# Designing an antibody against a clostridial cofactor biosynthesis protein

The target is a dinitrogenase iron-molybdenum cofactor biosynthesis domain-containing protein from Clostridia.

Target sequence: MGCIAVKVAIAKWENSISPLFDVSRELLVAEVERGQAITRRLVRFVEGDWFSRIEQVVNQGVETLICGGISDFYYRHLLARGIRVIPWVTGEVEEVLQAFGQNELSGKKFAMPGSGRWRRRCRGGW

Starting antibody Fv, numbered sequentially along each chain: VH: QVQLVQSGAEVKKPGSSVKVSCKASGYTFTSHDINWVRQAPGQGLEWMGWIVPLSGSTYYNPKFKGRVTITADKSTSTAYMELSSLRSEDTAVYYCAREGEDFGLGYWGQGTTVTVSS VL: DIVMTQSPDSLAVSLGERATINCRSSQSLLLPSGGSSLEWYQQKPGQPPKLLIYKASTRASGVPDRFSGSGSGTDFTLTISSLQAEDVAVYYCFHGLKAPFTFGGGTKVEIK

The two are predicted to dock like this:
């Protein structure tokens, strides 16, 4: 293959990015190739402790998680497992997914209000 | 109440392997990750890797590049660190450590001295 | 890899005086909350390290008030406001944000 699909998870509530990953009930797991989502599936979180929730994300084999708010605990543990986390994202799930595929997710349209300081400080570490 | 008890001191020859154990008690073993950290004589602390006992997943410092293997035995609540192809610069005290209930490595084993003599 | 740089390598301070140790990370350690994933450890000879500070400024349970952490992002400071005899140790900064996790080189604190 000359182009490898990247796998991304989006923490969602209905058609929108979930405001808080910690209590989000659903993930949209998508494979993105050449800027286009080629697969999509819905994953519903099963109740469990903090580490069970982390493992449910890890088990999807994603390299990136896109979410709204997220606690420091989940953020750190996902990063420690090699998952890139893009927090403080808002908007419609399909628009966010398309922007991710086009490498345009850093635009202000998708920034949760008040997140500018965090986003500027962490851009180099994405 | 949380305790991490490590195996005793080891003297090894270059080229051999060492396996250090870390027995955990006072908590649910699968609920927290185990880290391994070493310290050569007179030197600083160096993170080696960690294991997620729940899944068995491991993450290693690339500096050790295939020489370190970390495992966990849920039935005995014990983590292991094995370092192969030993060199004199691997002489160090080896620690296991667990996170506290918040951030940080709040619980440490007593350390295991490994001496590699050539 | 995130490189942690401590200064100074050693520090001699009179009893009751302030000790200041600096740590710089090569990448931001910022967390979503606005805190930073930076820890400070104290190590006395023959003992394992002891957690003093986590998330840059939060004291671990049982750590005396004279220990404080400050800073965010890439620049951090550990302060011992009034050095006591039992504070003679080596101090390390550490990040546990992205593997591989790394320690600073350490700062030896002695009584002048």
């Amino acid at each position: 293959m000359g182009c490898i699909a990247v796998k991304v998870a989006i923490a969602k509530w209905e058609n929108s990015i979930s405001p808080l990953f910690d209590v989000s009930r659903e993930l949209l797991v998508a494979e993105v190739e050449r800027g286009q989502a080629i697969t999509r599936r819905l994953v519903r979180f099963v109740e469990g402790d903090w580490f069970s929730r982390i493992e449910q994300v890890v088990n999807q084999g994603v390299e990136t998680l896109i979410c709204g708010g997220i606690s420091d605990f989940y953020y750190r543990h996902l990063l420690a497992r090699g998952i890139r986390v893009i927090p403080w994202v808002t908007g419609e799930v399909e628009e966010v997914l398309q922007a991710f595929g086009q490498n345009e997710l850093s635009g202000k349209k998708f920034a949760m209000p008040g997140s500018g300081r965090w986003r500027r400080r962490c851009r180099g570490g994405w | 109440q949380v305790q991490l008890v490590q195996s005793g001191a080891e003297v090894k020859k270059p080229g051999s392997s060492v396996k250090v154990s870390c027995k955990a008690s006072g908590y649910t073993f699968t609920s927290h990750d185990i880290n391994w950290v070493r310290q050569a004589p007179g030197q600083g602390l160096e993170w080696m890797g960690w294991i997620v006992p729940l899944s068995g997943s491991t993450y290693y410092n690339p500096k050790f590049k295939g020489r370190v293997t970390i495992t966990a035995d849920k039935s005995t609540s014990t983590a292991y660190m094995e370092l192969s192809s030993l060199r004199s610069e691997d002489t160090a005290v080896y620690y296991c450590a667990r996170e506290g209930e918040d951030f940080g490595l709040g619980y440490w084993g007593q350390g295991t001295t490994v001496t590699v003599s050539s | 890899d995130i490189v942690m740089t401590q200064s100074p390598d050693s520090l001699a301070v009179s009893l009751g005086e302030r000790a200041t140790i600096n740590c710089r990370s090569s990448q931001s350690l910022l967390l979503p909350s606005g805190g930073s994933s930076l820890e400070w450890y104290q190590q006395k000879p023959g003992q394992p390290p002891k957690l003093l500070i986590y998330k840059a400024s939060t004291r671990a349970s049982g750590v005396p008030d004279r220990f404080s952490g400050s800073g965010s992002g890439t620049d951090f400071t550990l302060t011992i406001s009034s050095l006591q005899a039992e504070d003679v140790a080596v101090y390390y900064c550490f990040h546990g944000l992205k593997a591989p996790f790394t320690f600073g080189g350490g700062t030896k604190v002695e009584i002048k």

All structures and binding outcomes here are computed, not measured.

## Around target Arg81 and Asp72

If you tried glutamate in place of heavy-chain Asp33 and isoleucine in place of light-chain Ala99, what would you anticipate? A predicted improvement, and both swaps are kept. The longer glutamate retains the salt bridge to target Arg81 and reaches Phe51, while isoleucine rests against target Ala80, which alanine only grazed. Either could be responsible.

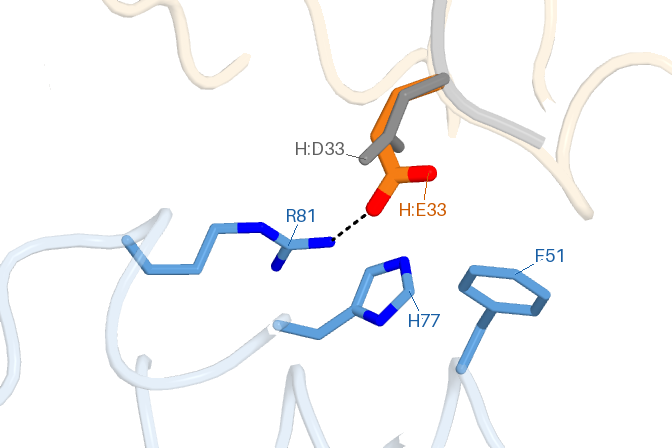
Glutamate (orange) in place of heavy-chain Asp33 (gray), with target Phe51, His77 and Arg81 (blue). Dashes in these pictures mark polar contacts in a single prediction; the text goes by what most predictions agree on, which may be fewer bonds.

Does aspartate in place of heavy-chain Glu33, with valine in place of heavy-chain Leu54, weaken binding? Yes, it is predicted to be weaker than in the best design so far. The shorter acid loses target Phe51 and Arg81, and valine gives up a faint contact with target Glu55.

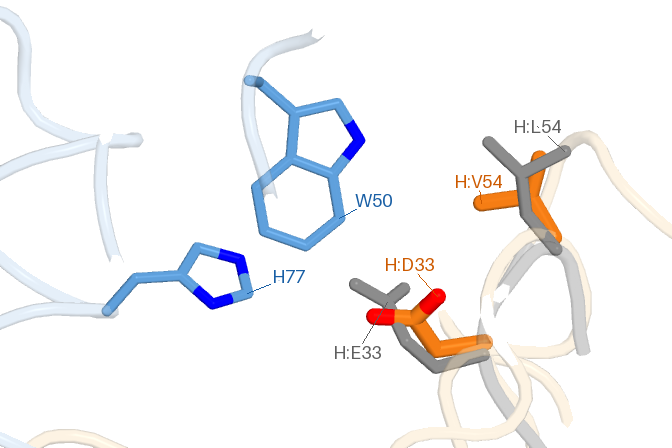
Aspartate and valine in place of heavy-chain Glu33 and Leu54, near target Trp50 and His77, with the old binder overlaid on the new pose.

How would you characterise tyrosine in place of light-chain Ser33? Modelled binding is impaired. The ring lies against target Ser71, Asp72 and Trp88, but serine's side-chain hydrogen bond to Asp72 disappears. That small polar contact seems worth more than added bulk.

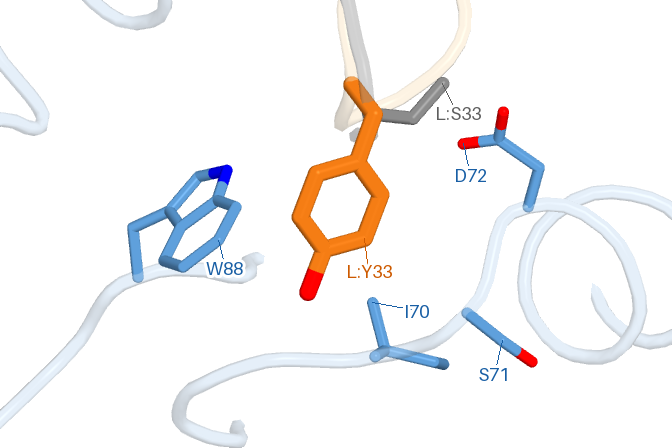
Tyrosine in place of light-chain Ser33, with target Ser71, Asp72 and Trp88.

What would you expect from arginine in place of heavy-chain Leu54? Predicted binding improves, and the swap is carried forward. Leucine only brushed target Glu55, whereas arginine forms a salt bridge with target Asp49 and leans on Phe51. Its long stem and positive tip appear to suit an aromatic ring beside an acid.

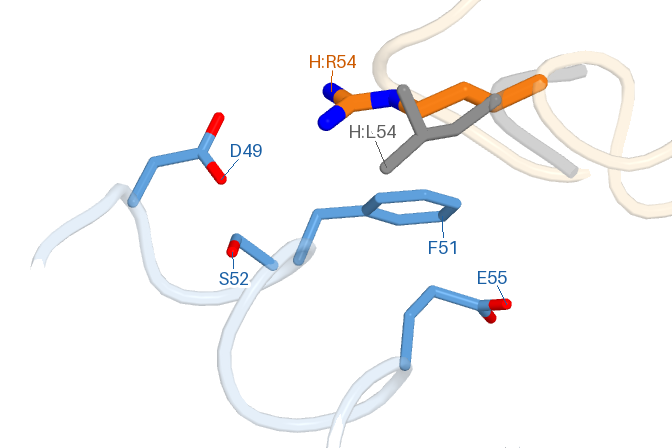
Arginine in place of heavy-chain Leu54, with target Asp49, Phe51 and Glu55.

## CDR-L1 and the patch around target Phe51

Do glutamine in place of light-chain Leu30 and serine in place of light-chain Pro32 make a weaker binder? Yes, by prediction. Glutamine largely abandons leucine's packing against target Trp118, Arg121 and Cys122. Serine adds hydrogen bonds but loses proline's packing against target Ile70, Asp72 and Trp88. Polar contacts apparently fail to replace this nonpolar surface.

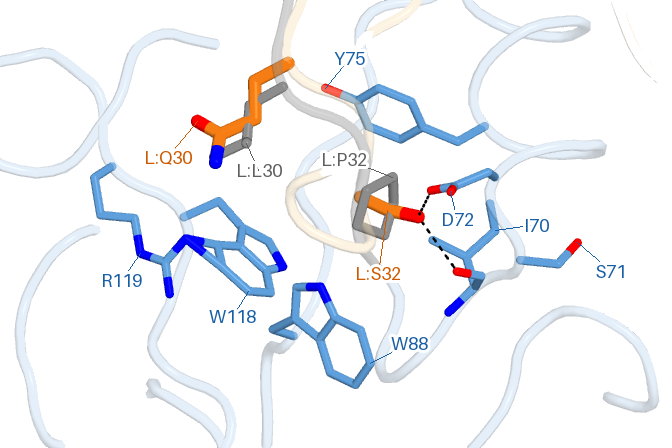
Glutamine and serine in place of light-chain Leu30 and Pro32, with target Asp72, Tyr75, Trp88 and Trp118.

How does binding fare with glycine in place of both heavy-chain Val52 and light-chain Ser33? It is predicted to suffer. Valine's contact with target Phe51 goes, as does serine's side-chain hydrogen bond to target Asp72, although the backbone bond survives. Either loss could matter.

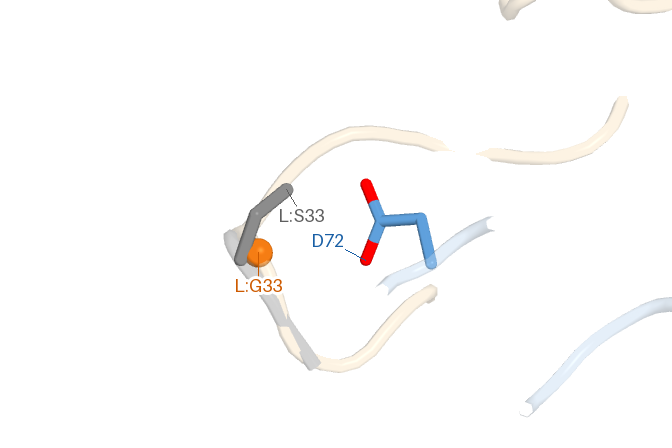
Glycine in place of light-chain Ser33, with target Asp72.

What would you anticipate from aspartate in place of heavy-chain Glu33 and methionine in place of heavy-chain Val52? A computed decline. Aspartate keeps the bridge to target Arg81 and touches Phe51, but methionine meets target Glu55 and Arg81 instead of Phe51. Heavy-chain Arg54 also leaves that ring, gaining a bridge to target Glu55. Poorer cover for the ring may be the cost.

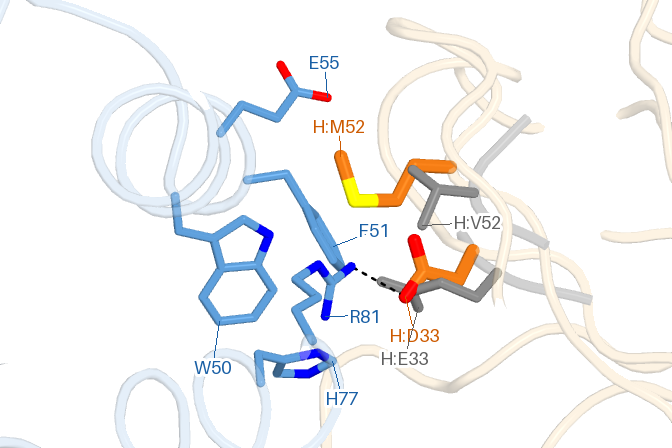
Aspartate and methionine in place of heavy-chain Glu33 and Val52, with target Phe51, Glu55 and Arg81.

Does tryptophan in place of heavy-chain Glu33 weaken binding? No, predicted binding is essentially unchanged, and glutamate stays. Tryptophan trades the salt bridge to target Arg81 for packing against target His77, Ala80 and Arg81, suggesting that a broad ring can stand in for the charge.

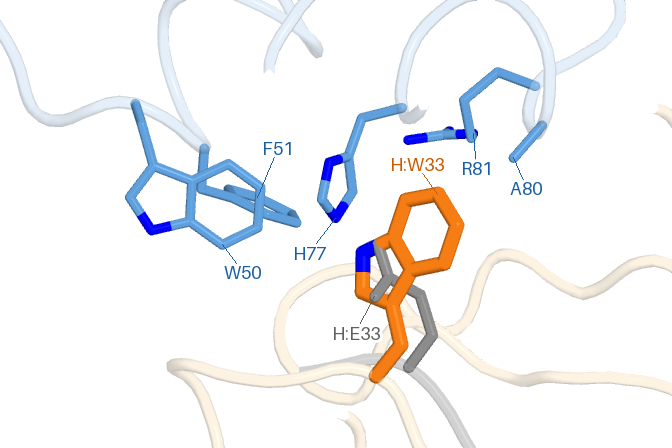
Tryptophan in place of heavy-chain Glu33, with target His77, Ala80 and Arg81.

## The target helix from Asp72 to Ala80

How would you judge lysine in place of heavy-chain Tyr59 with arginine in place of light-chain Leu31? Predicted binding is severely impaired. Tyrosine lay against target Arg81, and leucine against target Asp72 and Tyr75. The variant has no reliably modelled pose, so its contacts cannot explain the drop.

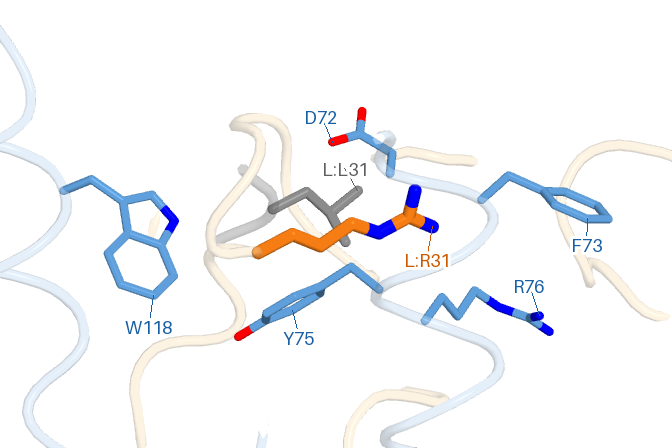
Arginine in place of light-chain Leu31, overlaid on the earlier design's pose, with target Asp72, Tyr75 and Trp118.

If you tried only proline in place of light-chain Leu31, what would follow? A large predicted decline. Besides its packing, leucine had a backbone hydrogen bond with target Trp118. Proline's rigid ring may distort the loop, but the new pose is too uncertain to tell.

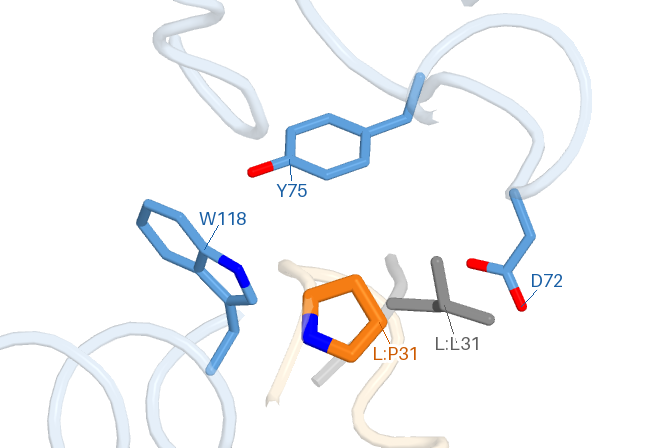
Proline in place of light-chain Leu31, with target Asp72, Tyr75 and Trp118.

Is binding weaker with alanine in place of light-chain Leu31 and threonine in place of light-chain Lys55? Yes, far weaker in the prediction. Both original residues pressed against target Asp72, and lysine also paired with its charge. Shorter side chains plausibly forfeit those contacts, though no dependable pose emerges.

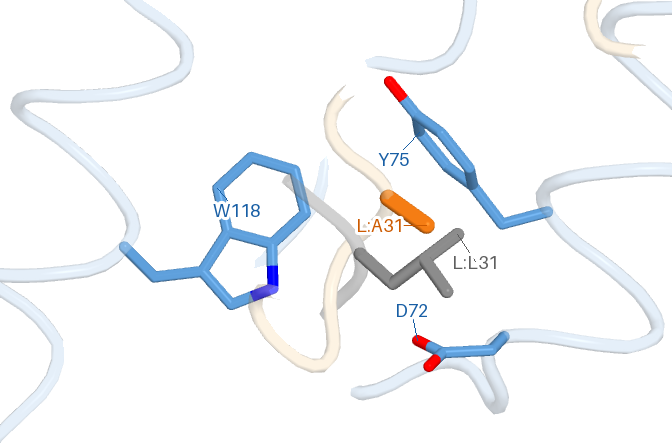
Alanine in place of light-chain Leu31, with target Asp72, Tyr75 and Trp118.

How would you characterise leucine in place of heavy-chain Phe103 with asparagine in place of light-chain Gly96? Computed binding is impaired. Phenylalanine spanned target Asp72, Phe73 and Arg76, whereas leucine reaches only Arg76. Asparagine gains a backbone hydrogen bond with that arginine, apparently too little to compensate.

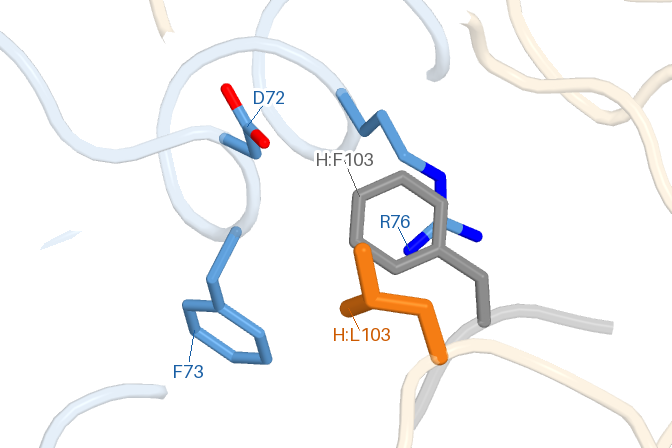
Leucine in place of heavy-chain Phe103, with target Asp72, Phe73 and Arg76.

What would you expect from threonine in place of light-chain Ser28 and proline in place of light-chain Leu97? Essentially no predicted change, and neither is kept. Threonine firms up a marginal contact with target Cys122, while proline loses leucine's packing against target Tyr75 and Leu79. The effects may cancel, or both may be small.

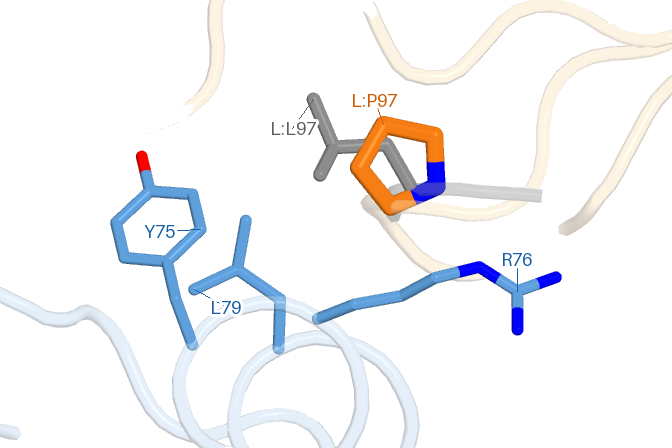
Proline in place of light-chain Leu97, with target Tyr75, Arg76 and Leu79.

## CDR-H2 and the light-chain loops

Do tryptophan in place of heavy-chain Arg54 and phenylalanine in place of light-chain Leu31 weaken binding? Yes, the predicted loss is large. Tryptophan still meets target Phe51 but cannot form the salt bridge to Asp49. Phenylalanine keeps target Asp72 and Tyr75 and adds Arg76, but loses the backbone hydrogen bond with Trp118. Lost charge and altered fit may both contribute.

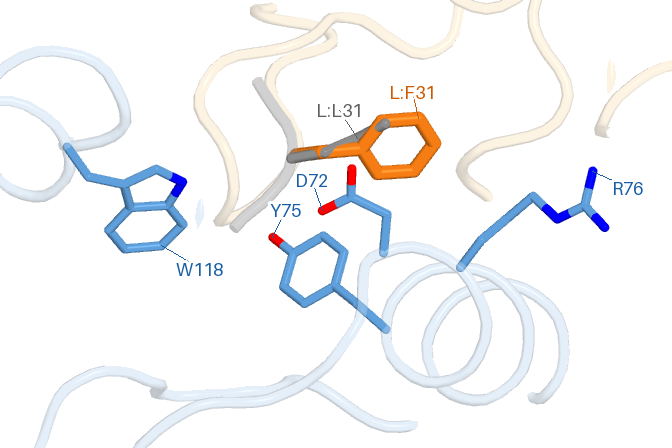
Phenylalanine in place of light-chain Leu31, with target Asp72, Tyr75, Arg76 and Trp118.

How does binding fare with lysine in place of light-chain Gly35 and glycine in place of light-chain Ser37? It is predicted to improve, making this variant the best design so far. Lysine grazes target Asp72 from a position that had no stable contact, and serine's faint touch on target Arg76 vanishes. Other contacts go too, including heavy-chain Glu33's bridge to target Arg81, so the contacts do not explain the gain.

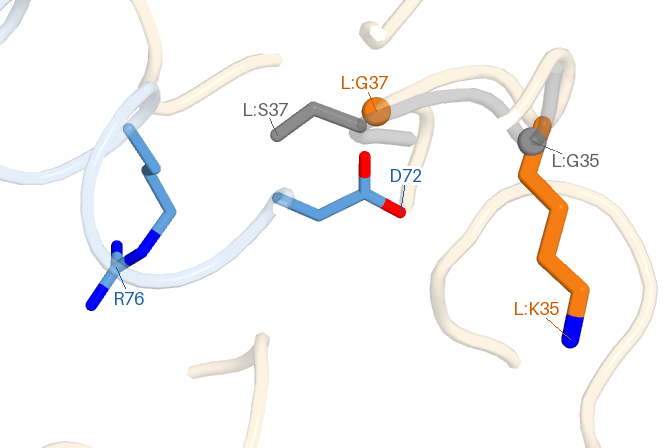
Lysine and glycine in place of light-chain Gly35 and Ser37, with target Asp72 and Arg76.

What would you anticipate from valine in place of heavy-chain Arg54 and tyrosine in place of light-chain Leu97? A predicted decline. Valine keeps target Phe51 but loses the Asp49 salt bridge. Leucine, in the best design so far, lies against target Arg76 and shares a backbone hydrogen bond with Ala80, while tyrosine meets target Tyr75 and Leu79 instead. Either swap could account for the drop.

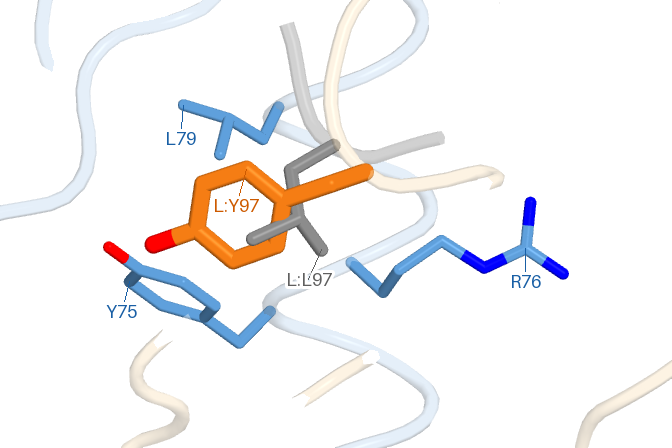
Tyrosine in place of light-chain Leu97, with target Tyr75, Arg76 and Leu79.

## The whole interface

The best design overall carries heavy-chain Glu33 and Arg54 with light-chain Lys35, Gly37 and Ile99. It has a confidently modelled interface and is predicted to bind far better than the starting antibody.

Final sequence: VH: QVQLVQSGAEVKKPGSSVKVSCKASGYTFTSHEINWVRQAPGQGLEWMGWIVPRSGSTYYNPKFKGRVTITADKSTSTAYMELSSLRSEDTAVYYCAREGEDFGLGYWGQGTTVTVSS VL: DIVMTQSPDSLAVSLGERATINCRSSQSLLLPSGKSGLEWYQQKPGQPPKLLIYKASTRASGVPDRFSGSGSGTDFTLTISSLQAEDVAVYYCFHGLKIPFTFGGGTKVEIK

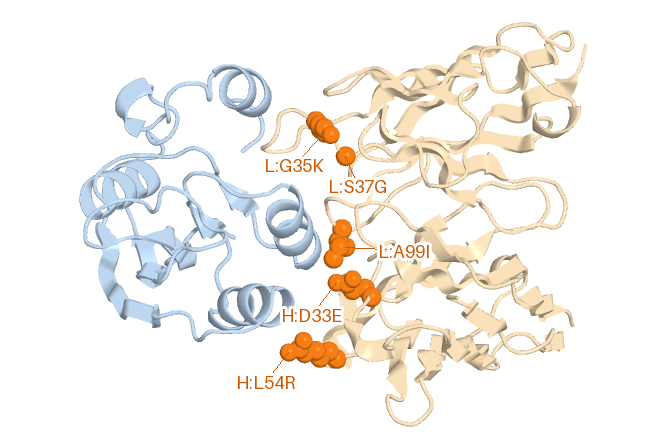
The final complex, with the target pale blue, the binder pale orange and the changed side chains as orange spheres.

The predictions favor a compact nonpolar stretch in CDR-L1: light-chain Leu30 against target Trp118, and light-chain Leu31 and Pro32 against target Asp72 and Tyr75. Every variant replacing Leu31 fares far worse, although only proline is tested alone. They also favor an aromatic ring at heavy-chain 103 against target Asp72 and Arg76, and valine at heavy-chain 52 against target Phe51.

Around that packing, the favored design gives the target's charges partners. Heavy-chain Arg54 pairs with target Asp49, heavy-chain Glu99 with target Arg76, and light-chain Lys55 and the hydroxyl of Ser33 with target Asp72. Heavy-chain 33 accepts glutamate or tryptophan. The predictions argue against making light-chain 30 to 32 polar, replacing the small hydrogen-bonding serine at light-chain 33, or giving up the long positive side chain at heavy-chain 54.